Target, the transcriptional regulatory protein LiaR from unclassified Chloroflexota (possibly a single domain of it): MALASSPAPFYTGDMISVLIVDEHEPVRQALEACLAATGDVQVVKSTGRYAQAVESARALLPDVILLETKTPDGLATLAALRAAAPHSAIIVLTSYPDSREEEAVLAAGAVAYVLKTLDTQALIQAIRSAPEAGLPDADPLEKEMTPKEGAVRG

Starting design, a nanobody of 125 residues: QVQLVESGGGSVQAGGSLRLSCAASGYTSSIYTMGWFRQAPGKEREGVAALRVSDGDTYYADSVKGRFTVSLDNAKNTVYLQMNSLKPEDTALYYCAAIYPRPRGGRGGRTKYYWGQGTQVTVSA

Folding the sequences together gives this model.
């Protein structure tokens, strides 16, 4: 019997893809469980190593990246993720709010700053909204992203 | 309507080599990234290597760096994965993917992943 799990050409645009970046394994496991319960969010990778996060973002092109920045390399990692996966929305998910941190991560290009709590509704709403957040109307970069392929110039 | 046809899988002893091929057709807009993913039994699908079509920039998972090489033949619309120095832990079903990132400019949407049927790679000790 052919394995039915070998998909024919297959489209998976119904799920919001998420990459989790947090050095604490229990946090990653809790987030994976929480997001799996939603039915519309798929964690495609979870890692505690920031170099691995940047590579994964470049390869997987996730819709959303959840990033903890309360580490010495947090802001540098945010910048590297933006460069590697410019189409991904970055949500900073923090253990405790800090207005200087919030200002810094938003200035560096995060689309949201969300507190880790046992009530995950705010996080889930942020994930569901993030693909549309921070996307301005027409700018030169967007025209680059929608070239007329197969047009006369091809 | 994107169609991906993989080939080149098989069984090999540790230390051996295989080359996977993925021919793409049926697309109406240029594919942004061609990638290789794999899934071993009981594990999550993971990205292995990817190539951005516009400039040939490549990405590799840590576990395969230095051993695997992804390349593109534009004339045949075919992406290859050269796998050298294979290890038993490389055993998996390997999928080719055509990836379109979510659009920018406020039109909403999700990254679109189009998958082939997969080709089995088995590496024995």
């Amino acid at each position: 019997m052919a394995l039915a799990s070998s998909p024919a050409p297959f489209y998976t645009g119904d799920m919001i893809s998420v990459l989790i970046v947090d050095e604490h394994e229990p946090v990653r496991q809790a987030l994976e469980a929480c997001l799996a319960a939603t039915g519309d969010v798929q964690v495609v990778k979870s890692t505690g190593r920031y170099a691995q996060a940047v590579e994964s973002a470049r390869a997987l092109l996730p819709d959303v990246i959840l990033l903890e920045t309360k580490t010495p390399d947090g802001l540098a990692t945010l910048a590297a993720l933006r460069a590697a996966a410019p189409h991904s929305a970055i949500i900073v998910l923090t253990s405790y709010p800090d207005s200087r941190e919030e200002e810094a991560v938003l200035a560096a290009g995060a689309v949201a700053y969300v507190l880790k709590t046992l009530d995950t509704q705010a996080l889930i709403q942020a994930i569901r909204s993030a693909p549309e957040a921070g996307l301005p109307d027409a700018d030169p970069l967007e025209k680059e992203m929608t070239p007329k392929e197969g047009a006369v110039r091809g | 309507q994107v169609q991906l046809v993989e080939s080149g899988g098989g069984s090999v002893q540790a230390g051996g080599s295989l080359r996977l091929s993925c021919a793409a057709s049926g697309y109406t807009s240029s594919i942004y990234t061609m990638g290789w993913f794999r899934q071993a039994p009981g594990k999550e699908r993971e990205g292995v290597a990817a190539l951005r079509v516009s400039d040939g920039d490549t990405y590799y998972a840590d576990s395969v760096k230095g051993r695997f090489t992804v390349s593109l033949d534009n004339a045949k619309n075919t992406v290859y994965l050269q796998m050298n120095s294979l290890k038993p832990e490389d055993t998996a079903l390997y999928y080719c993917a055509a990836i379109y990132p979510r659009p920018r400019g406020g039109r909403g949407g999700r990254t679109k992943y189009y998958w082939g049927q997969g080709t089995q790679v088995t590496v024995s000790a």

The site centered on the end of a target helix and the loop after it, from Glu55 to Asp63, with Leu60 and Leu61 offering hydrophobic side chains and backbone groups for hydrogen bonding. The binder's CDR3 lay across this stretch and reached target Ile16, His87, Pro131 and Leu135, while CDR2 and the framework met the helix. Residues are numbered sequentially along each chain, not by an antibody scheme, and every substitution is in the binder. All structures and binding outcomes here were computed, and none was measured.

## Variant 1: Arg102 and Tyr114

Changing Arg102 to Gly and Tyr114 to Phe, both in CDR3, decreased predicted affinity. Arg102 had hydrogen-bonded to the backbone of target His87 and Pro131 and rested against Pro131 and Leu135, whereas Tyr114 only grazed target Tyr11. Glycine cannot replace those side-chain contacts, but the variant had no reliable pose, and neither substitution could be singled out.

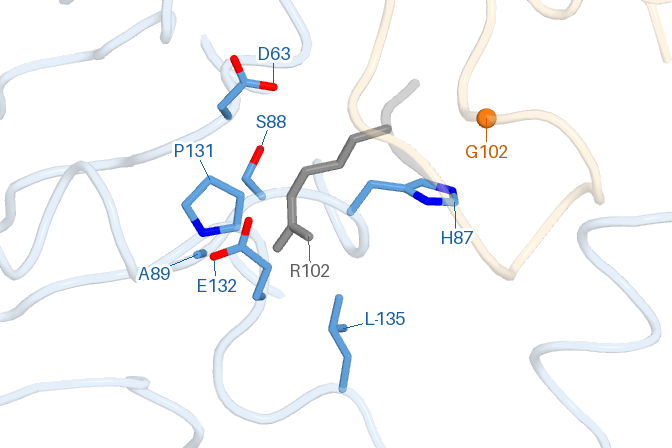
Arg102 to Gly, overlaid on the earlier pose near target His87, Pro131 and Leu135, with the old side chain gray, the new one orange and target residues blue. Dashes in these pictures mark polar contacts in a single prediction; a bond that most other predictions lack is treated as absent in the text.

## Variant 2: Ser30 and Tyr113

Ser30 to His in CDR1, with Tyr113 to Phe in CDR3, was predicted to impair binding. Ser30 had no lasting target contact, but Tyr113 had hydrogen-bonded to the backbone of target Leu60 and Leu61. The pose became uncertain. Losing the hydroxyl was a plausible cause, though the histidine may have contributed.

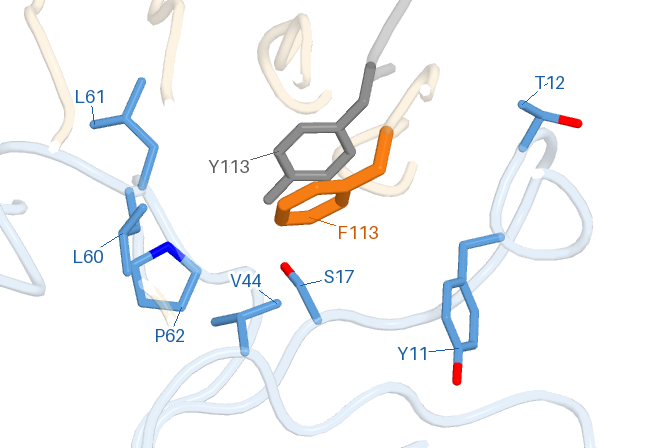
Tyr113 to Phe beside target Leu60, Leu61 and Pro62.

## Variant 3: Tyr113

With Tyr113 to Ser alone, predicted affinity decreased, and the binder could not be placed with confidence. Serine keeps a hydroxyl but holds it close to the main chain, probably too far from the backbone of target Leu60 and Leu61.

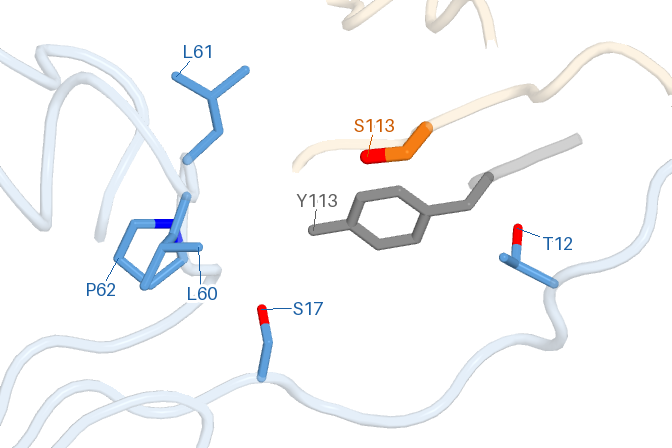
Tyr113 to Ser near target Ser17, Leu60 and Leu61.

## Variant 4: Tyr113

Tyr113 to Gly was predicted to impair binding and left the pose unresolved. It removed the whole side chain that had bonded to target Leu60 and Leu61, and glycine's flexibility may also have loosened CDR3.

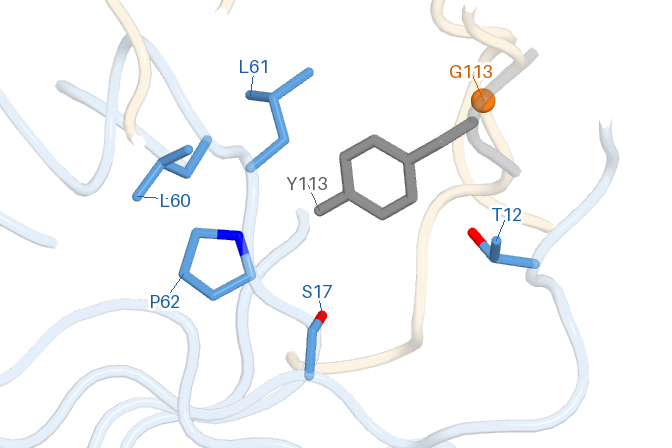
Tyr113 to Gly, overlaid on the earlier pose near target Leu60 and Leu61.

## Variant 5: Ile99

Predicted affinity decreased on changing Ile99 to Leu in CDR3. Isoleucine had sat against target Leu61, and no dependable pose emerged with leucine. The two are equally large and similarly hydrophobic, so the fit may have depended on isoleucine's branch next to the backbone.

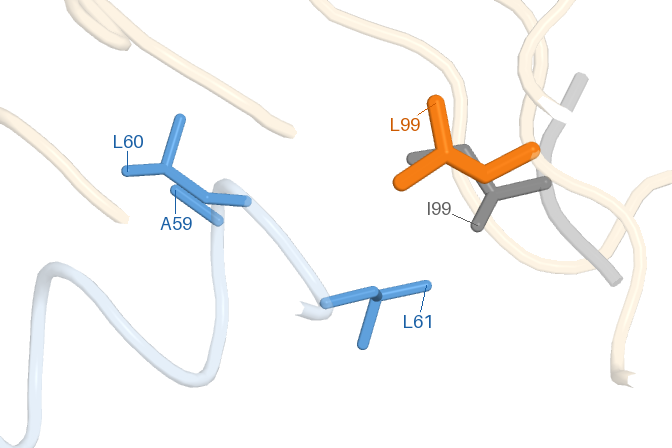
Ile99 to Leu beside target Ala59, Leu60 and Leu61.

## Variant 6: Ile99 and Gly108

Ile99 to Phe and Gly108 to Tyr, both in CDR3, were together predicted to impair binding. Aromatic rings replaced the isoleucine touching target Leu61 and a glycine that just brushed target Glu132. Either might have crowded the interface or reshaped the loop, but the pose was too uncertain to tell.

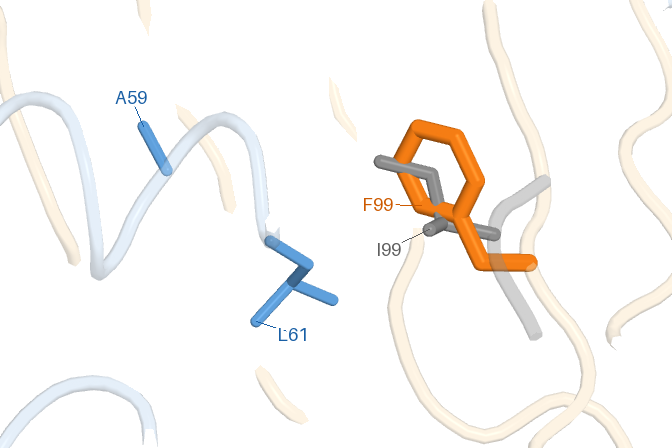
Ile99 to Phe, overlaid on the earlier pose near target Ala59 and Leu61.

## Variant 7: Gly108 and Arg110

Combining Gly108 to Leu with Arg110 to Gln in CDR3 decreased predicted affinity and gave no trustworthy pose. Arg110 had lain against target Ile16 and Asp63, where a long, positive side chain plausibly suited the hydrophobic and acidic pair. Glutamine is shorter and neutral. However, this variant too had lost Gly108, whose flexibility the loop may have needed.

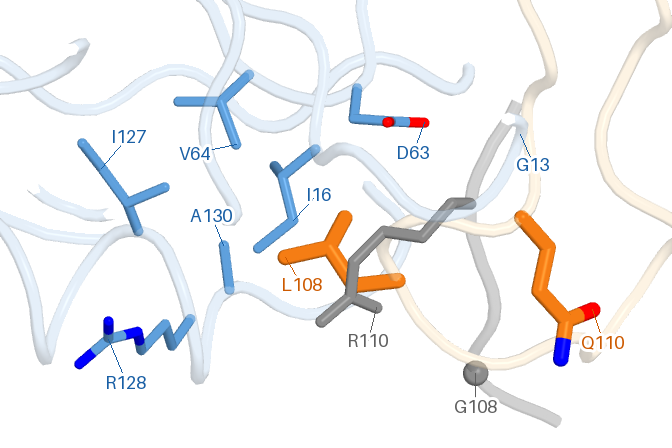
Arg110 to Gln and Gly108 to Leu near target Gly13, Ile16 and Asp63.

## Variant 8: Thr111

Thr111 to Arg in CDR3 was predicted to impair binding. Threonine had hydrogen-bonded to the backbone of target Leu61, and to target Asp63 through both its side chain and its backbone. Arginine might seem a natural partner for aspartate, yet the pose became unreliable, suggesting that a short hydroxyl-bearing side chain fitted this spot better.

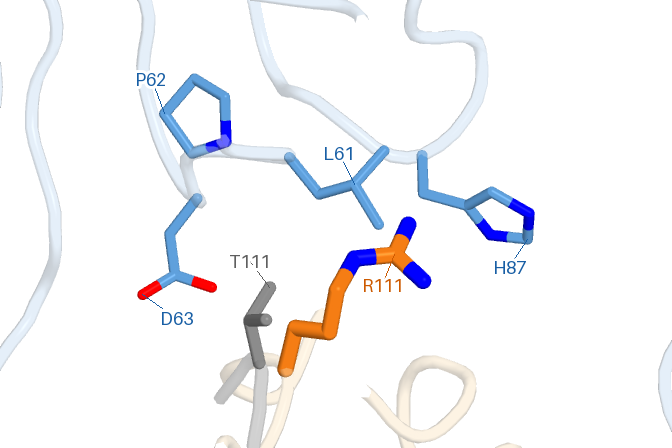
Thr111 to Arg, overlaid on the earlier pose near target Leu61 and Asp63.

## Variant 9: Tyr59 and Arg102

For Tyr59 to Arg in CDR2 with Arg102 to Lys in CDR3, predicted affinity decreased. Tyr59 had leaned on target Arg58, so arginine risked repulsion there. Lysine kept the charge of Arg102 but not the branched tip suited to bonding with the backbone of target His87 and Pro131. With no settled pose, both explanations remained open.

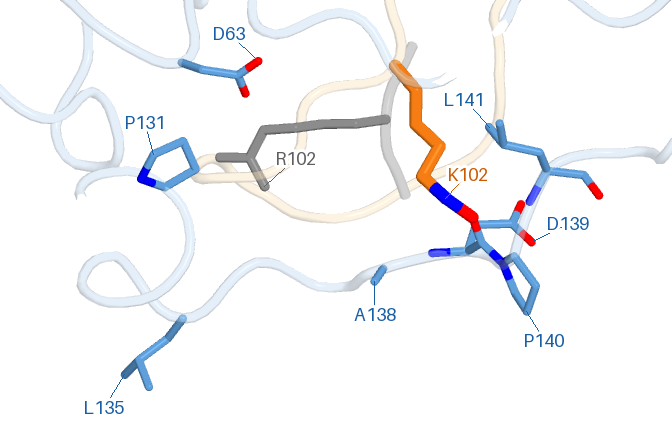
Arg102 to Lys near target Asp63, Pro131 and Leu135.

## Variant 10: Gly105 and Thr111

Gly105 to Ala and Thr111 to Leu, both in CDR3, were predicted to impair binding, and the binder's placement was doubtful. Gly105 had only skimmed target Leu135 and Glu142. Leucine lacks the hydroxyl that threonine offered target Leu61 and Asp63, which fitted the result of variant 8, although the alanine could not be excluded.

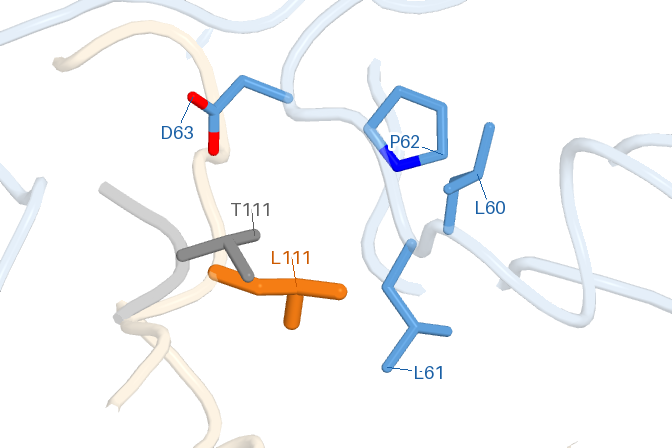
Thr111 to Leu, overlaid on the earlier pose near target Leu61 and Asp63.

## Variant 11: Tyr114

On its own, Tyr114 to Phe decreased predicted affinity and left no convincing pose. Its faint contact with target Tyr11 did not explain this. The result also meant that variant 1 could not be blamed on losing Arg102 alone. The starting sequence remained the best design so far.

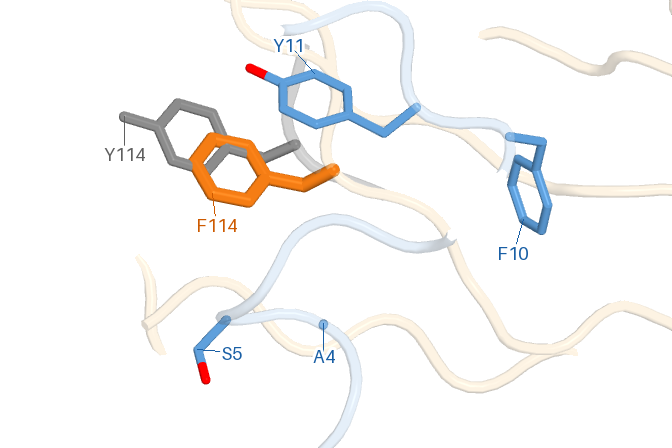
Tyr114 to Phe near target Phe10 and Tyr11.

## Variant 12: Ser29 and Tyr32

With Ser29 to Thr and Tyr32 to His, both in CDR1, predicted affinity increased greatly. Position 29 made no persistent target contact before or after. Tyr32 had only grazed target Leu61 and His87, whereas the smaller histidine settled against Leu61.

The binder also moved. Its Thr33 gained a hydrogen bond to the backbone of target Ala59, and in the framework Phe37 met target Val44 while Gly47 formed a backbone-to-backbone hydrogen bond with it. Binder Tyr59, Ile99 and Pro101 lost their contacts with target Arg58, Leu61 and His87, respectively. The smaller ring may have allowed this new seating, but neither substitution was tried alone. Both were carried forward in the new best design so far.

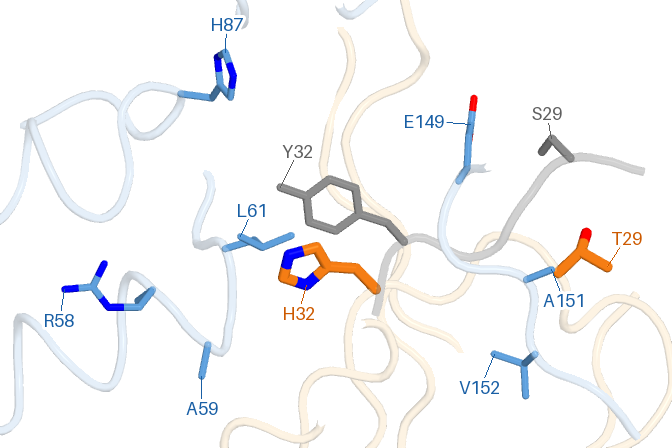
Tyr32 to His and Ser29 to Thr near target Ala59, Leu61 and His87.

## Variant 13: Tyr113

On this new background, Tyr113 to Val was predicted to impair binding severely. Tyrosine had been lying against target Ser17 and Val44, bonding to the backbone of target Leu60 through its hydroxyl and pairing its own backbone with that of target Thr12. Valine, short and nonpolar, probably could not span these contacts, and no credible pose remained.

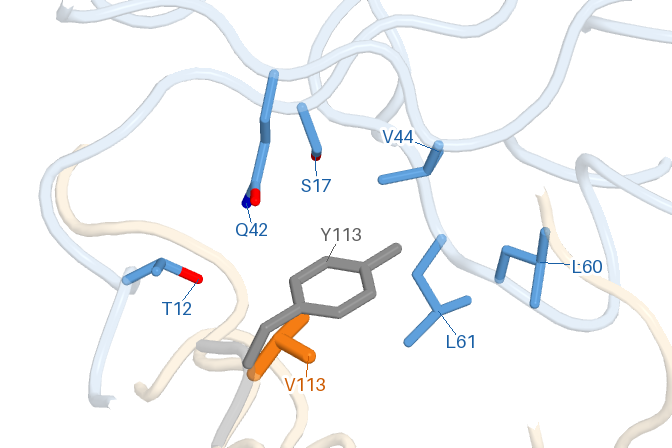
Tyr113 to Val, overlaid on the earlier pose near target Ser17, Val44 and Leu60.

## Variant 14: Tyr59 and Tyr113

Tyr59 to Phe together with Tyr113 to Arg decreased predicted affinity sharply. Phe59 kept tyrosine's contacts with target Glu55, Ser56 and Ala59 and added Gln52, but lost the hydrogen bond to Ser56. Arg113 hydrogen-bonded to target Ser17 and the backbone of Leu60 and Leu61, yet gave up the Val44 contact and the backbone pairing with Thr12.

As the pose shifted, binder Lys112 left target Gly13, and binder Asp62 bonded to target Gln52 through its side chain instead of its backbone. The new polar contacts apparently did not offset the losses, though the two substitutions could not be separated.

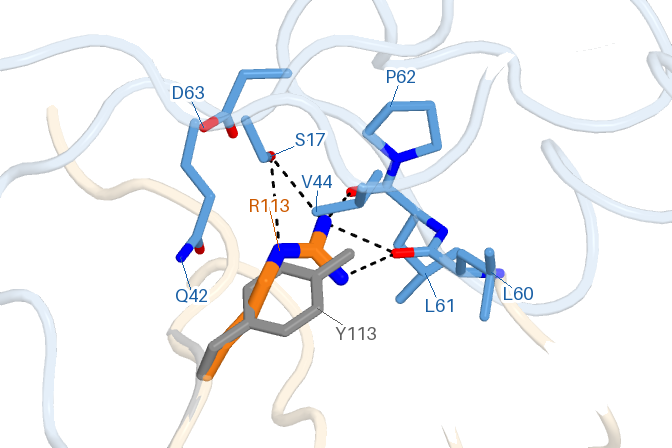
Tyr113 to Arg among target Ser17, Val44, Leu60 and Leu61.

## Variant 15: Lys112

Predicted affinity decreased steeply with Lys112 to Gly in CDR3. Lysine had rested against target Tyr11 and Gly13, and without it the pose was indeterminate. Glycine may have both removed that contact surface and loosened the backbone between Thr111 and Tyr113.

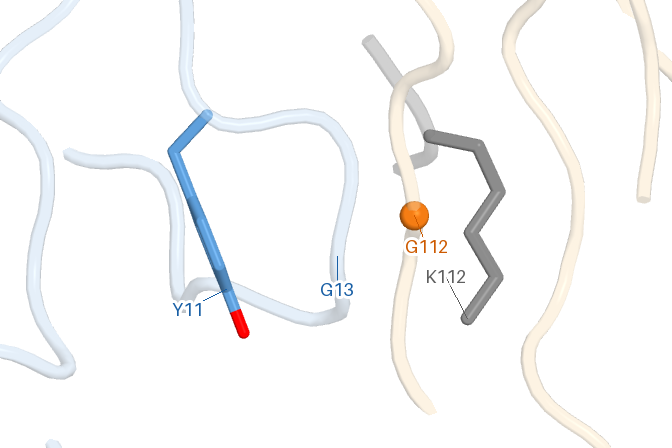
Lys112 to Gly beside target Tyr11 and Gly13.

## Variant 16: Val53

Val53 to Pro in CDR2 was predicted to improve binding. Neither residue made a sustained target contact, so contacts did not explain the gain. Proline restricts the backbone and may have steadied the loop. It joined Thr29 and His32 in the best design so far.

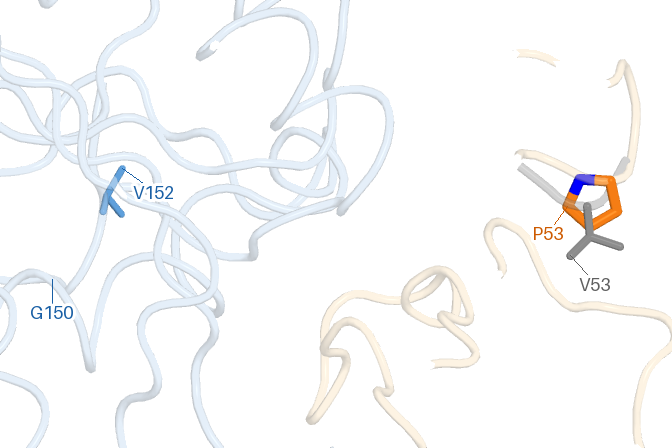
Val53 to Pro, shown with target Gly150 and Val152.

## Variant 17: Tyr59

Tyr59 to Pro was predicted to impair binding greatly. Tyrosine had covered target Glu55, Ser56 and Ala59 and hydrogen-bonded to Ser56, but proline reached only Ala59. The pose moved, breaking the salt bridge from binder Glu46 to target Lys45 and the backbone hydrogen bonds from binder Gly47 and Asp62 to target Val44 and Gln52. Besides covering less of the helix, proline may have distorted the binder's strand.

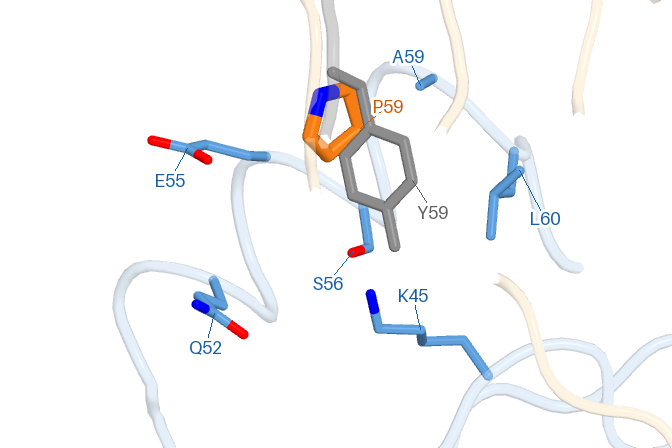
Tyr59 to Pro near target Glu55, Ser56 and Ala59.

## The resulting design

Variant 16 was the best overall, carrying Ser29 to Thr, Tyr32 to His and Val53 to Pro. Its predicted affinity was far above that of the start, and its interface was modelled with confidence.

Final sequence: QVQLVESGGGSVQAGGSLRLSCAASGYTTSIHTMGWFRQAPGKEREGVAALRPSDGDTYYADSVKGRFTVSLDNAKNTVYLQMNSLKPEDTALYYCAAIYPRPRGGRGGRTKYYWGQGTQVTVSA

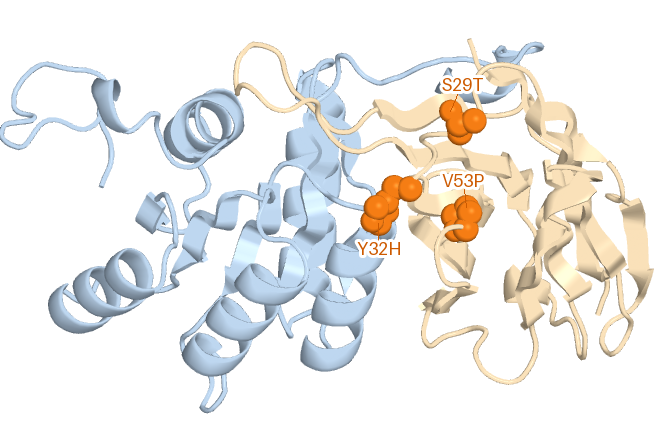
The whole final complex, with the target pale blue, the binder pale orange and side chains that differ from the start as orange spheres.

The predictions favored a binder that surrounded target Leu60 and Leu61 and satisfied nearby backbone groups. In CDR3, that meant a β-branched Ile99 against Leu60, a small polar Thr111 at Leu61 and Asp63, a long Lys112 over Tyr11 and Gly13, and Tyr113 supplying both a ring against Val44 and a far-reaching hydroxyl. Tyr114 was preferred to phenylalanine for unclear reasons. Arg102 and Arg110 held the edges at target Pro131 and Ile16, though neither was tested alone.

Outside CDR3, the predictions favored His32 against target Leu61, paired with Thr29, along with proline at 53 and a tyrosine at 59 lying along the target helix. The modelled framework also contributed: binder Gly47 and Trp115 paired with the backbone of target Val44 and Phe10, and binder Glu46, Asp62 and Lys65 formed salt bridges with target Lys45, Arg49 and Glu55, respectively.

The predictions argued against replacing Tyr113, putting a bulky side chain at 111, glycine at 112 or proline at 59. Even conservative CDR3 substitutions were poorly tolerated, and the predicted gains came from CDR1 and CDR2 positions that had begun with little or no target contact.